# Mutating a nanobody against a putative Se/S carrier protein

The target is a putative Se/S carrier protein-like domain-containing protein from Eubacteriales, and the sequence used here may be a single domain of it.

Target sequence: MFLEQANKYIVLFFTHSGAVKYRRFLNKNNIDNEMMPVPRRLSSSCGVCISFCYDDISSIITTDIEKIFKELDDSKFEEIYTTN

Starting binder, a 125-residue nanobody: EVQLVESGGGVVQPGGSLRLSCAASGFTIDKGSMYWYRQAAGIERELIAAILLLGKIDYVDSVKGRFTISRDNSENTMYLQMNSLRAEDTGLYYCARSDFAGPIGLNIEEFIDSWGQGTLVTVSS

A model of the two together, with the target as the first chain:
Amino acid sequence: MFLEQANKYIVLFFTHSGAVKYRRFLNKNNIDNEMMPVPRRLSSSCGVCISFCYDDISSIITTDIEKIFKELDDSKFEEIYTTN
Amino acid sequence: EVQLVESGGGVVQPGGSLRLSCAASGFTIDKGSMYWYRQAAGIERELIAAILLLGKIDYVDSVKGRFTISRDNSENTMYLQMNSLRAEDTGLYYCARSDFAGPIGLNIEEFIDSWGQGTLVTVSS
């Protein structure tokens, strides 16, 4: 069964070093990802985010993550997690 | 300084039960992901149970239904309740902590920042 319906997420971090550490984690686990500037419509504590596709995002949330958005059709975003 | 101290290991017959404890100091156990690993003689250390940052719990298939991970935030202690023990459960059991969440099946060992010393579990008749 193809998992073409895996959701695409944009993950925002409190710090740049947190983003770098998270990318290393994704790379270690062979999860394709892209580190990129945070889209203008999204507010973040640092200017970079990581975009990737994954099935169960809640299982890989870390203390460095500020917010997670699910990417919707038409360049829209749904906030699905924020650190309190 | 973060410290993890396991206890509760011992000798038990097959089918028996043990409860392991992992007392933490230097951090609050609900502010990170907590893990149980075990190591049998001659084998690489194996991740067997996790309680993740948001409270999700995961187990390796060989212990599902027999082992239960839990935590008591007021005591800053994690537990592993082991029921229906088998000879192959014999080994040194470690608790571990990370600010990363990762389910069974991902490579997370590189991201563990604290390990306990281990407590020995021997299952023999």

One side of the target site is helical, with aromatic F25 among K21, R24, K28 and N29. The other runs from D56 to D64, mostly as loop, with strand residues I68 and Y81 nearby. Numbering is sequential along each chain and follows no antibody scheme.

All structures and effects on binding described here are computed predictions, not laboratory measurements. Each variant is compared with the template, the best design so far, which is initially the starting binder.

## Variant 1: A101M

A101, in the binder's CDR3 loop, rests against target I60. Our calculations indicate that methionine here disfavors complex formation, so the template stays.

M101 reaches target S59, I60 and I61, but binder L54 loses its contact with I61. The longer side chain may gain its contacts at a neighbor's expense.

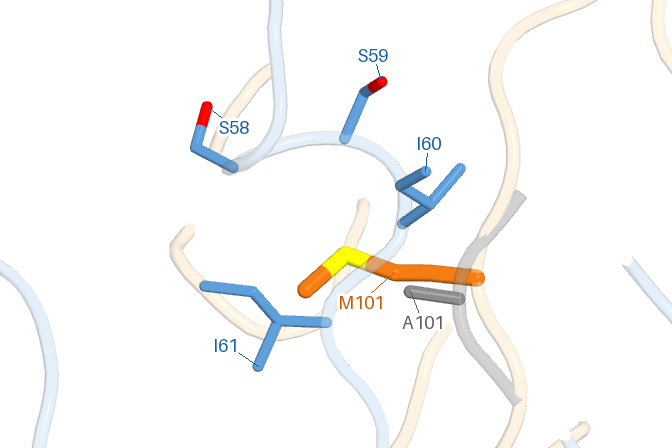
A101M beside target S58, S59, I60 and I61, with the old side chain gray, the new one orange and target residues blue. Dashes in these pictures mark polar contacts in a single prediction; the text counts only contacts that most of the models share.

## Variant 2: D99S

D99 in CDR3 touches target T63, and their backbones share a hydrogen bond. With serine, the predicted complex is likely no different in strength, and D99 is retained.

S99 keeps the same interactions, as is reasonable for a bond made by main-chain atoms.

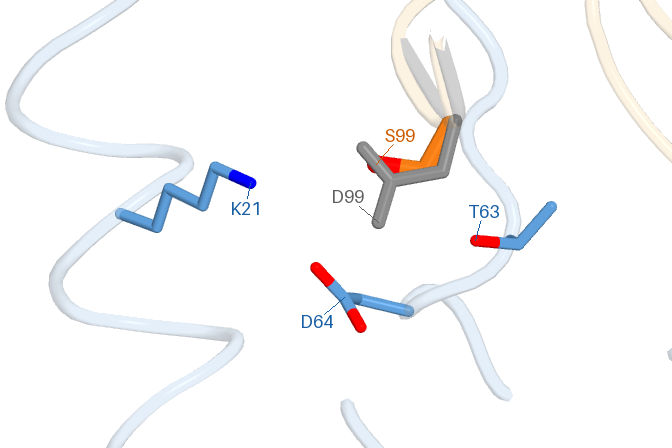
D99S with target K21, T63 and D64.

## Variant 3: K31T+A101F

K31 in CDR1 only grazes target T63, while binder A101 meets target I60. If we introduce threonine and phenylalanine, we see looser predicted binding, and neither is kept.

T31 remains peripheral. F101 spreads over target S59 through T62, but binder G102 loses its backbone hydrogen bond to S59. The ring may displace the loop, though the mutations are not tested separately.

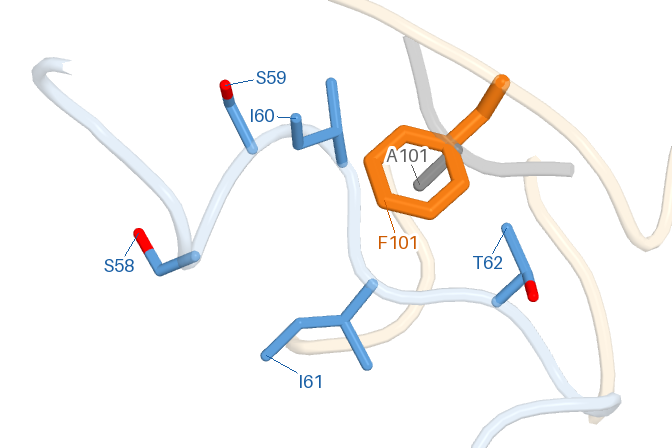
A101F with target S58 through T62.

## Variant 4: I108L

I108 in CDR3 lightly brushes target F25. The computed verdict on leucine is an equivalent binder, leaving the template unchanged.

L108 is just as marginal, while binder F111 gains contact with target K28. Side-chain shape probably matters little in so loose a contact.

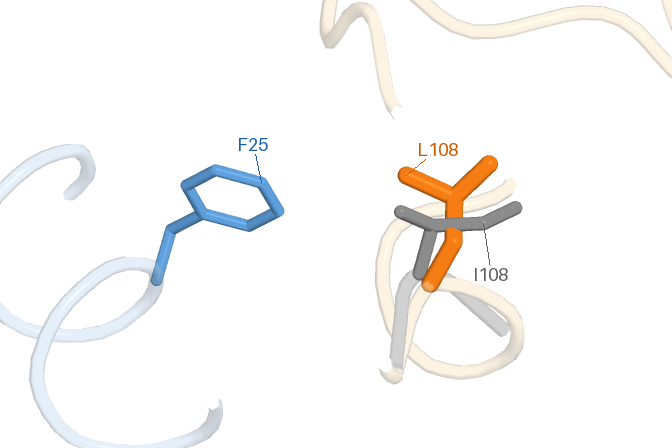
I108L near target F25.

## Variant 5: L54V+N107D

L54 in CDR2 lies against target I61 and Y81, and the backbone of N107 in CDR3 hydrogen-bonds to target N29. After both mutations, the modelled interface is plausibly as stable as before, and neither is adopted.

V54 touches target S58 and I61 but not Y81. D107 keeps the backbone bond and adds a salt bridge to target K28. A loss and a gain may cancel, or both may be small.

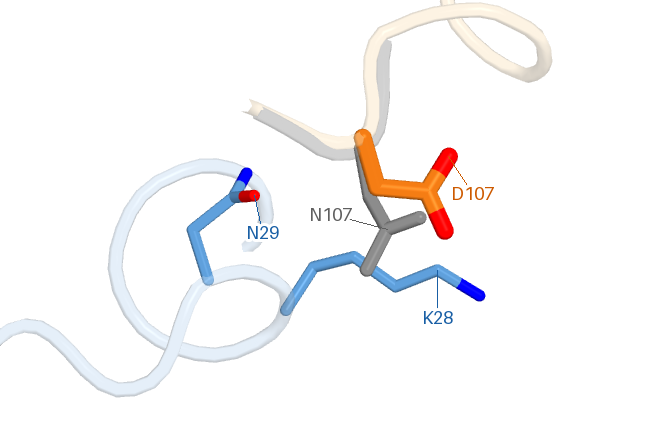
N107D with target K28 and N29.

## Variant 6: L54W+D99N

Binder L54, on target I61 and Y81, becomes tryptophan, and binder D99, on target T63, becomes asparagine. Our calculations indicate that the pair favors complex formation, making this the new template.

W54 spans target S58, I61 and Y81. N99 keeps its backbone bond and adds hydrogen bonds to target K21, T63 and D64. Elsewhere, a backbone bond from binder A101 to target I61 replaces that from binder G102 to target S59, and binder I108 settles onto target F25.

Either mutation could contribute: tryptophan offers a broad packing surface, and a neutral amide can donate hydrogen bonds without repelling target D64.

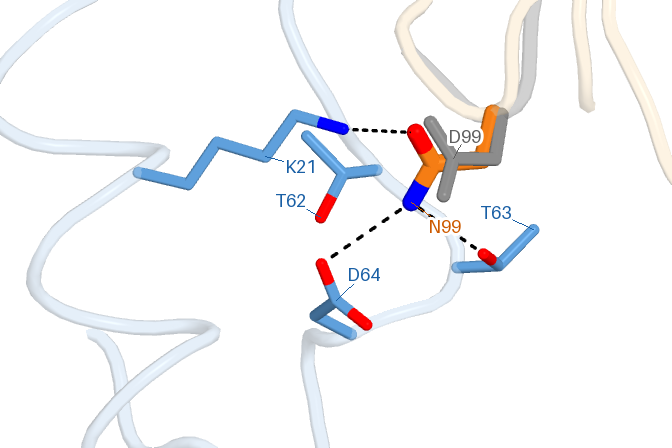
D99N with target K21, T62, T63 and D64.

## Variant 7: F100I

F100 in CDR3 contacts target K21, Y22, F25 and T62. The predicted complex bearing isoleucine is likely tighter, so F100I joins the template.

I100 gives up Y22 but holds the others, and binder F111 gains target K28. A compact hydrophobic side chain may let the loop sit better against the helix.

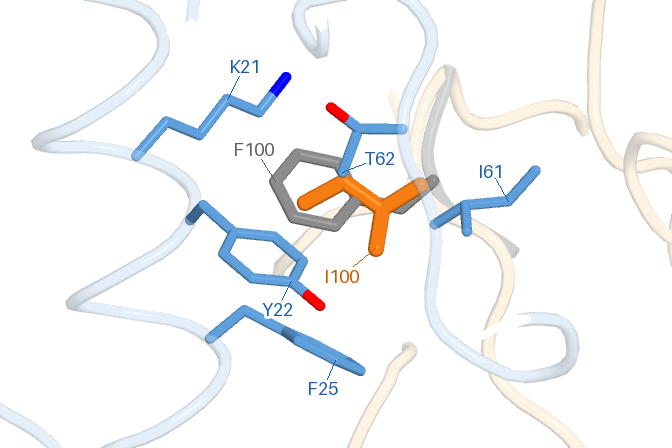
F100I with target K21, Y22, F25, I61 and T62.

## Variant 8: E110V

E110 in CDR3 forms salt bridges with target R24 and K28. If we introduce valine, predicted binding becomes much looser, and glutamate stays.

V110 touches target R24 and F25 but cannot pair with a charge, and binder L53 comes off target I61, T62 and T63. The salt bridges probably help position the whole nanobody.

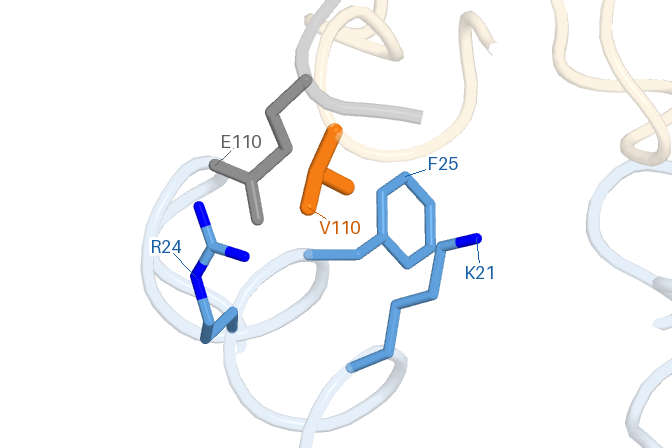
E110V with target K21, R24 and F25, the old binder laid onto the new pose.

## Variant 9: N107D

Binder N107 hydrogen-bonds to the backbone of target K28 and, through its own backbone, to target N29. The predicted verdict on aspartate is an equivalent binder, so N107 remains.

D107 keeps the N29 bond and trades the other for a salt bridge to K28. One polar interaction seems to substitute for another.

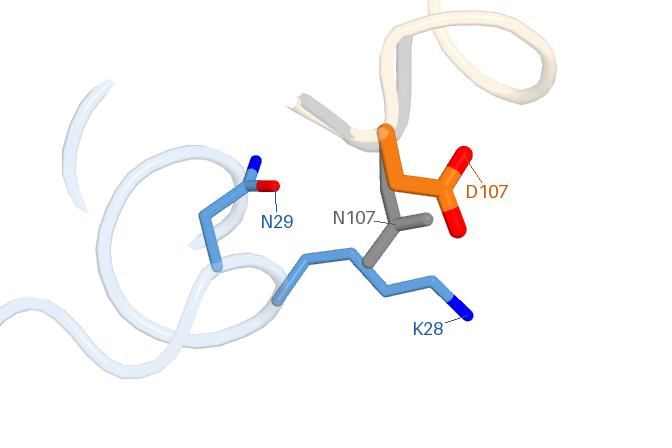
N107D beside target K28 and N29.

## Variant 10: W54V

Binder W54 covers target S58, I61 and Y81. With valine, the modelled interface is plausibly far less stable, and tryptophan is kept.

V54 misses Y81, binder A101 loses its backbone bond to target I61, and binder K56 leaves target S59. Since valine is tolerated in place of leucine in variant 5, tryptophan probably supplies support that neither smaller residue can.

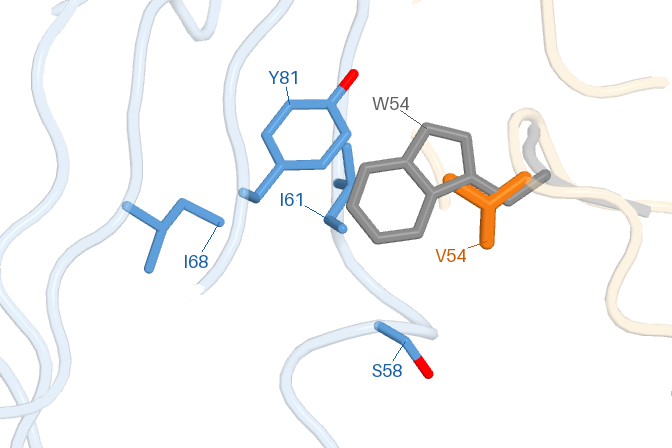
W54V with target S58, I61, I68 and Y81.

## Variant 11: K56Q+F111Q

K56 in CDR2 forms a salt bridge with target D56 and touches target S59, while F111 in CDR3 lies on target R24, F25 and K28. Our calculations indicate that glutamine at both positions strongly disfavors complex formation, so the template stands.

No reliable binding arrangement emerges, leaving new contacts unknown. Losing the charge pair, the aromatic packing or both could be responsible.

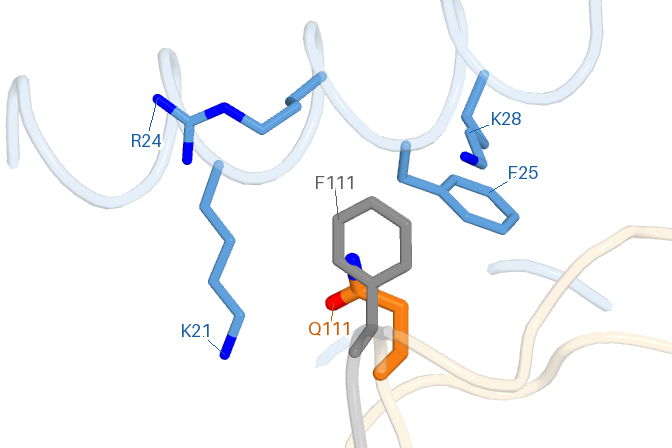
F111Q with target K21, R24, F25 and K28.

## Variant 12: N99D+F111Y

Binder N99 hydrogen-bonds to target K21, T63 and D64, and binder F111 sits against the target helix. With aspartate and tyrosine, the predicted complex is likely much looser, and both are dropped.

The binder cannot be placed with confidence. Restoring a negative charge near target D64 may be costly, as may burying a hydroxyl, but their effects cannot be separated.

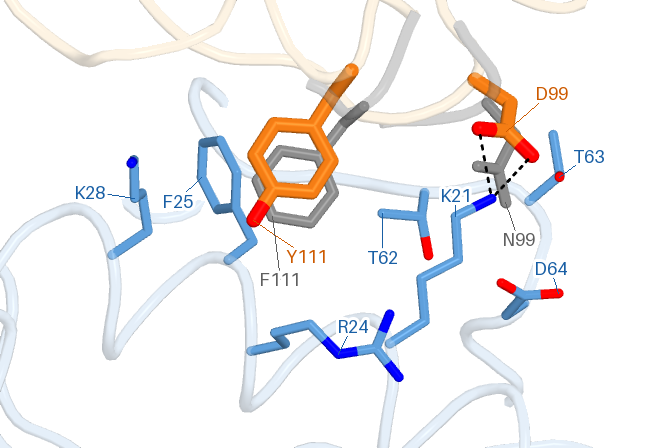
N99D+F111Y with target K21, R24, F25, K28 and T62 through D64.

## Variant 13: I100E+F111H

Binder I100 touches target K21, F25 and T62, sharing F25 with binder F111. If we introduce glutamate and histidine, we see far looser predicted binding, and the template is unchanged.

The pose is too uncertain to assign contacts. Both replacements are more polar and may suit the F25 ring poorly.

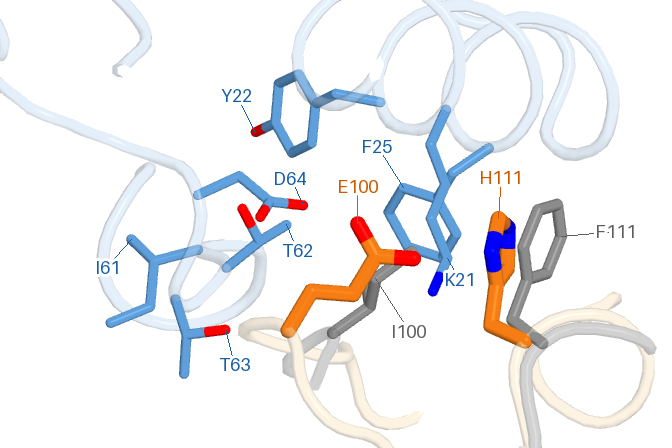
I100E+F111H laid onto the earlier design's pose, with target K21, Y22, F25 and I61 through D64.

## Variant 14: I100L+E110T

Binder I100 meets target K21, F25 and T62, while binder E110 pairs with target R24 and K28. The computed verdict on leucine plus threonine is a severely impaired binder, which is set aside.

There is no dependable pose to inspect. Losing the charge of E110 is a plausible cause, given variant 8, although leucine may contribute.

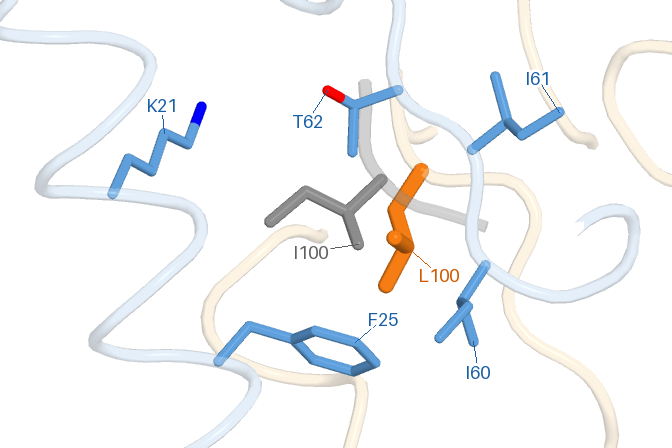
I100L with target K21, F25, I60, I61 and T62.

## Variant 15: A101Y+N107H

Binder A101 nestles against target I60 and I61, and binder N107 bonds to target K28 and N29. With tyrosine and histidine, the modelled interface is plausibly much less stable, so neither is carried forward.

Both keep their backbone bonds, but Y101 trades target I60 for T63. Binder L53 loses target T62 and T63, and binder W54 loses target S58. Tyrosine may crowd out CDR2, though histidine's share is unknown.

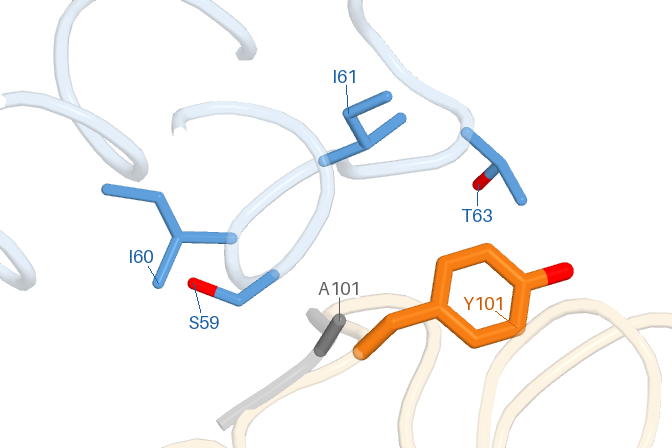
A101Y with target S59, I60, I61 and T63.

## Variant 16: I108L

In the current template, binder I108 rests on target F25. Our calculations indicate that leucine strongly disfavors complex formation, and isoleucine stays.

L108 still touches F25, and binder D113 gains a salt bridge to target K21, but binder K56 and A101 lose target S59 and I60, respectively. Unlike in variant 4, this position is engaged, so its branching may now affect how the binder sits.

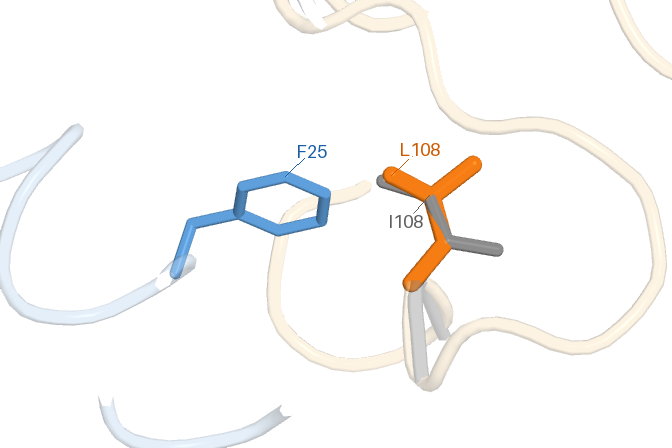
I108L with target F25.

## Variant 17: A101W

Binder A101 contacts target I60 and I61, with a backbone bond to the latter. The predicted complex bearing tryptophan is likely far looser, so alanine is retained.

W101 touches only I61 and loses the bond. Binder L53 again leaves target T62 and T63, and binder K56 leaves target S59. Every larger residue tried here accompanies a poorer prediction, suggesting limited room.

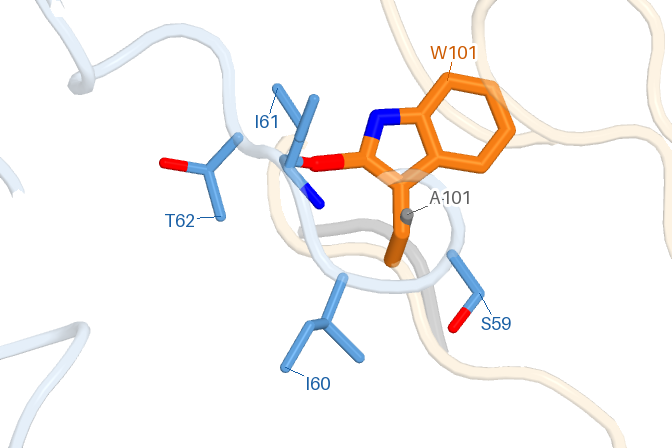
A101W with target S59 through T62.

## Variant 18: G102A

G102 in CDR3 skims target F25 and S59. If we introduce alanine, we see tighter predicted binding, and G102A enters the template.

A102 now leans on F25 while other contacts hold. Its methyl group probably fills a small gap, and it may also stiffen the loop.

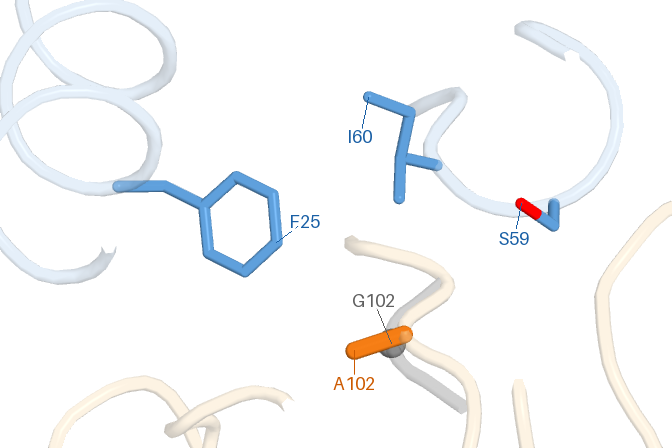
G102A with target F25, S59 and I60.

## Variant 19: I108L

Binder I108 now shares target F25 with binder A102. The predicted verdict on leucine in this setting is an impaired binder, and the template stands.

L108 keeps F25, binder L106 joins it there, and binder D113 pairs with target K21. These added contacts do not explain the decline.

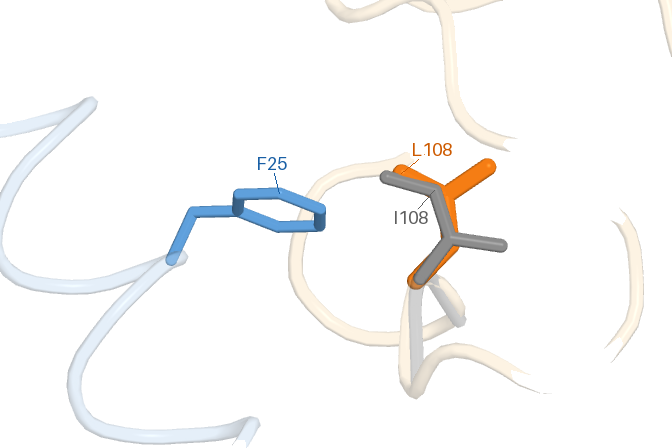
I108L beside target F25.

## The final design: L54W+D99N+F100I+G102A

The best design overall is variant 18. It is predicted to bind far better than the starting nanobody, and its interface is modelled with confidence.

Final sequence: EVQLVESGGGVVQPGGSLRLSCAASGFTIDKGSMYWYRQAAGIERELIAAILLWGKIDYVDSVKGRFTISRDNSENTMYLQMNSLRAEDTGLYYCARSNIAAPIGLNIEEFIDSWGQGTLVTVSS

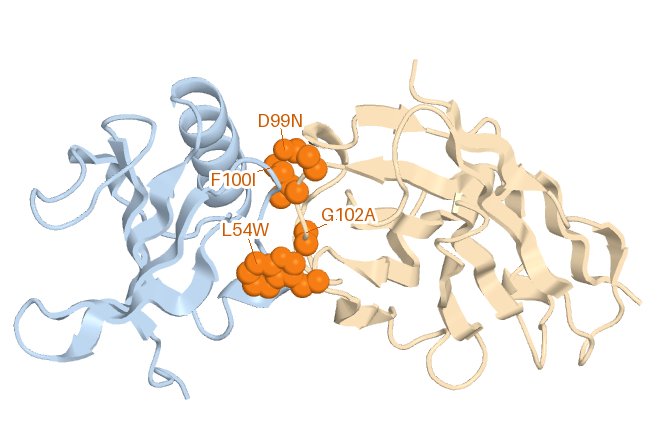
The final complex, with the target pale blue, the binder pale orange and the side chains of L54W+D99N+F100I+G102A as orange spheres.

## What this target wants from a binder

On the helical side, the predictions favor surrounding target F25 with hydrophobic side chains: binder I100, A102, I108 and F111. They also favor an acidic residue at binder position 110, facing target R24 and K28. Binder position 107 accepts asparagine or aspartate.

On the loop side, they favor a broad aromatic, binder W54, across target S58, I61 and Y81, with binder L53 on target I61 through T63. Small binder A101 allows backbone pairing with target I61. The preferred design also has a neutral amide at binder position 99 and pairs binder K56 with target D56, although neither feature is tested alone.

The predictions argue against bulk at binder position 101, shrinking W54, removing the charge of E110, or using leucine at 108 once that position engages the target. More polar replacements for binder F111 also look risky, though each comes with another mutation. Above all, the predictions favor side chains that fit without displacing their neighbors over those that simply touch more of the target.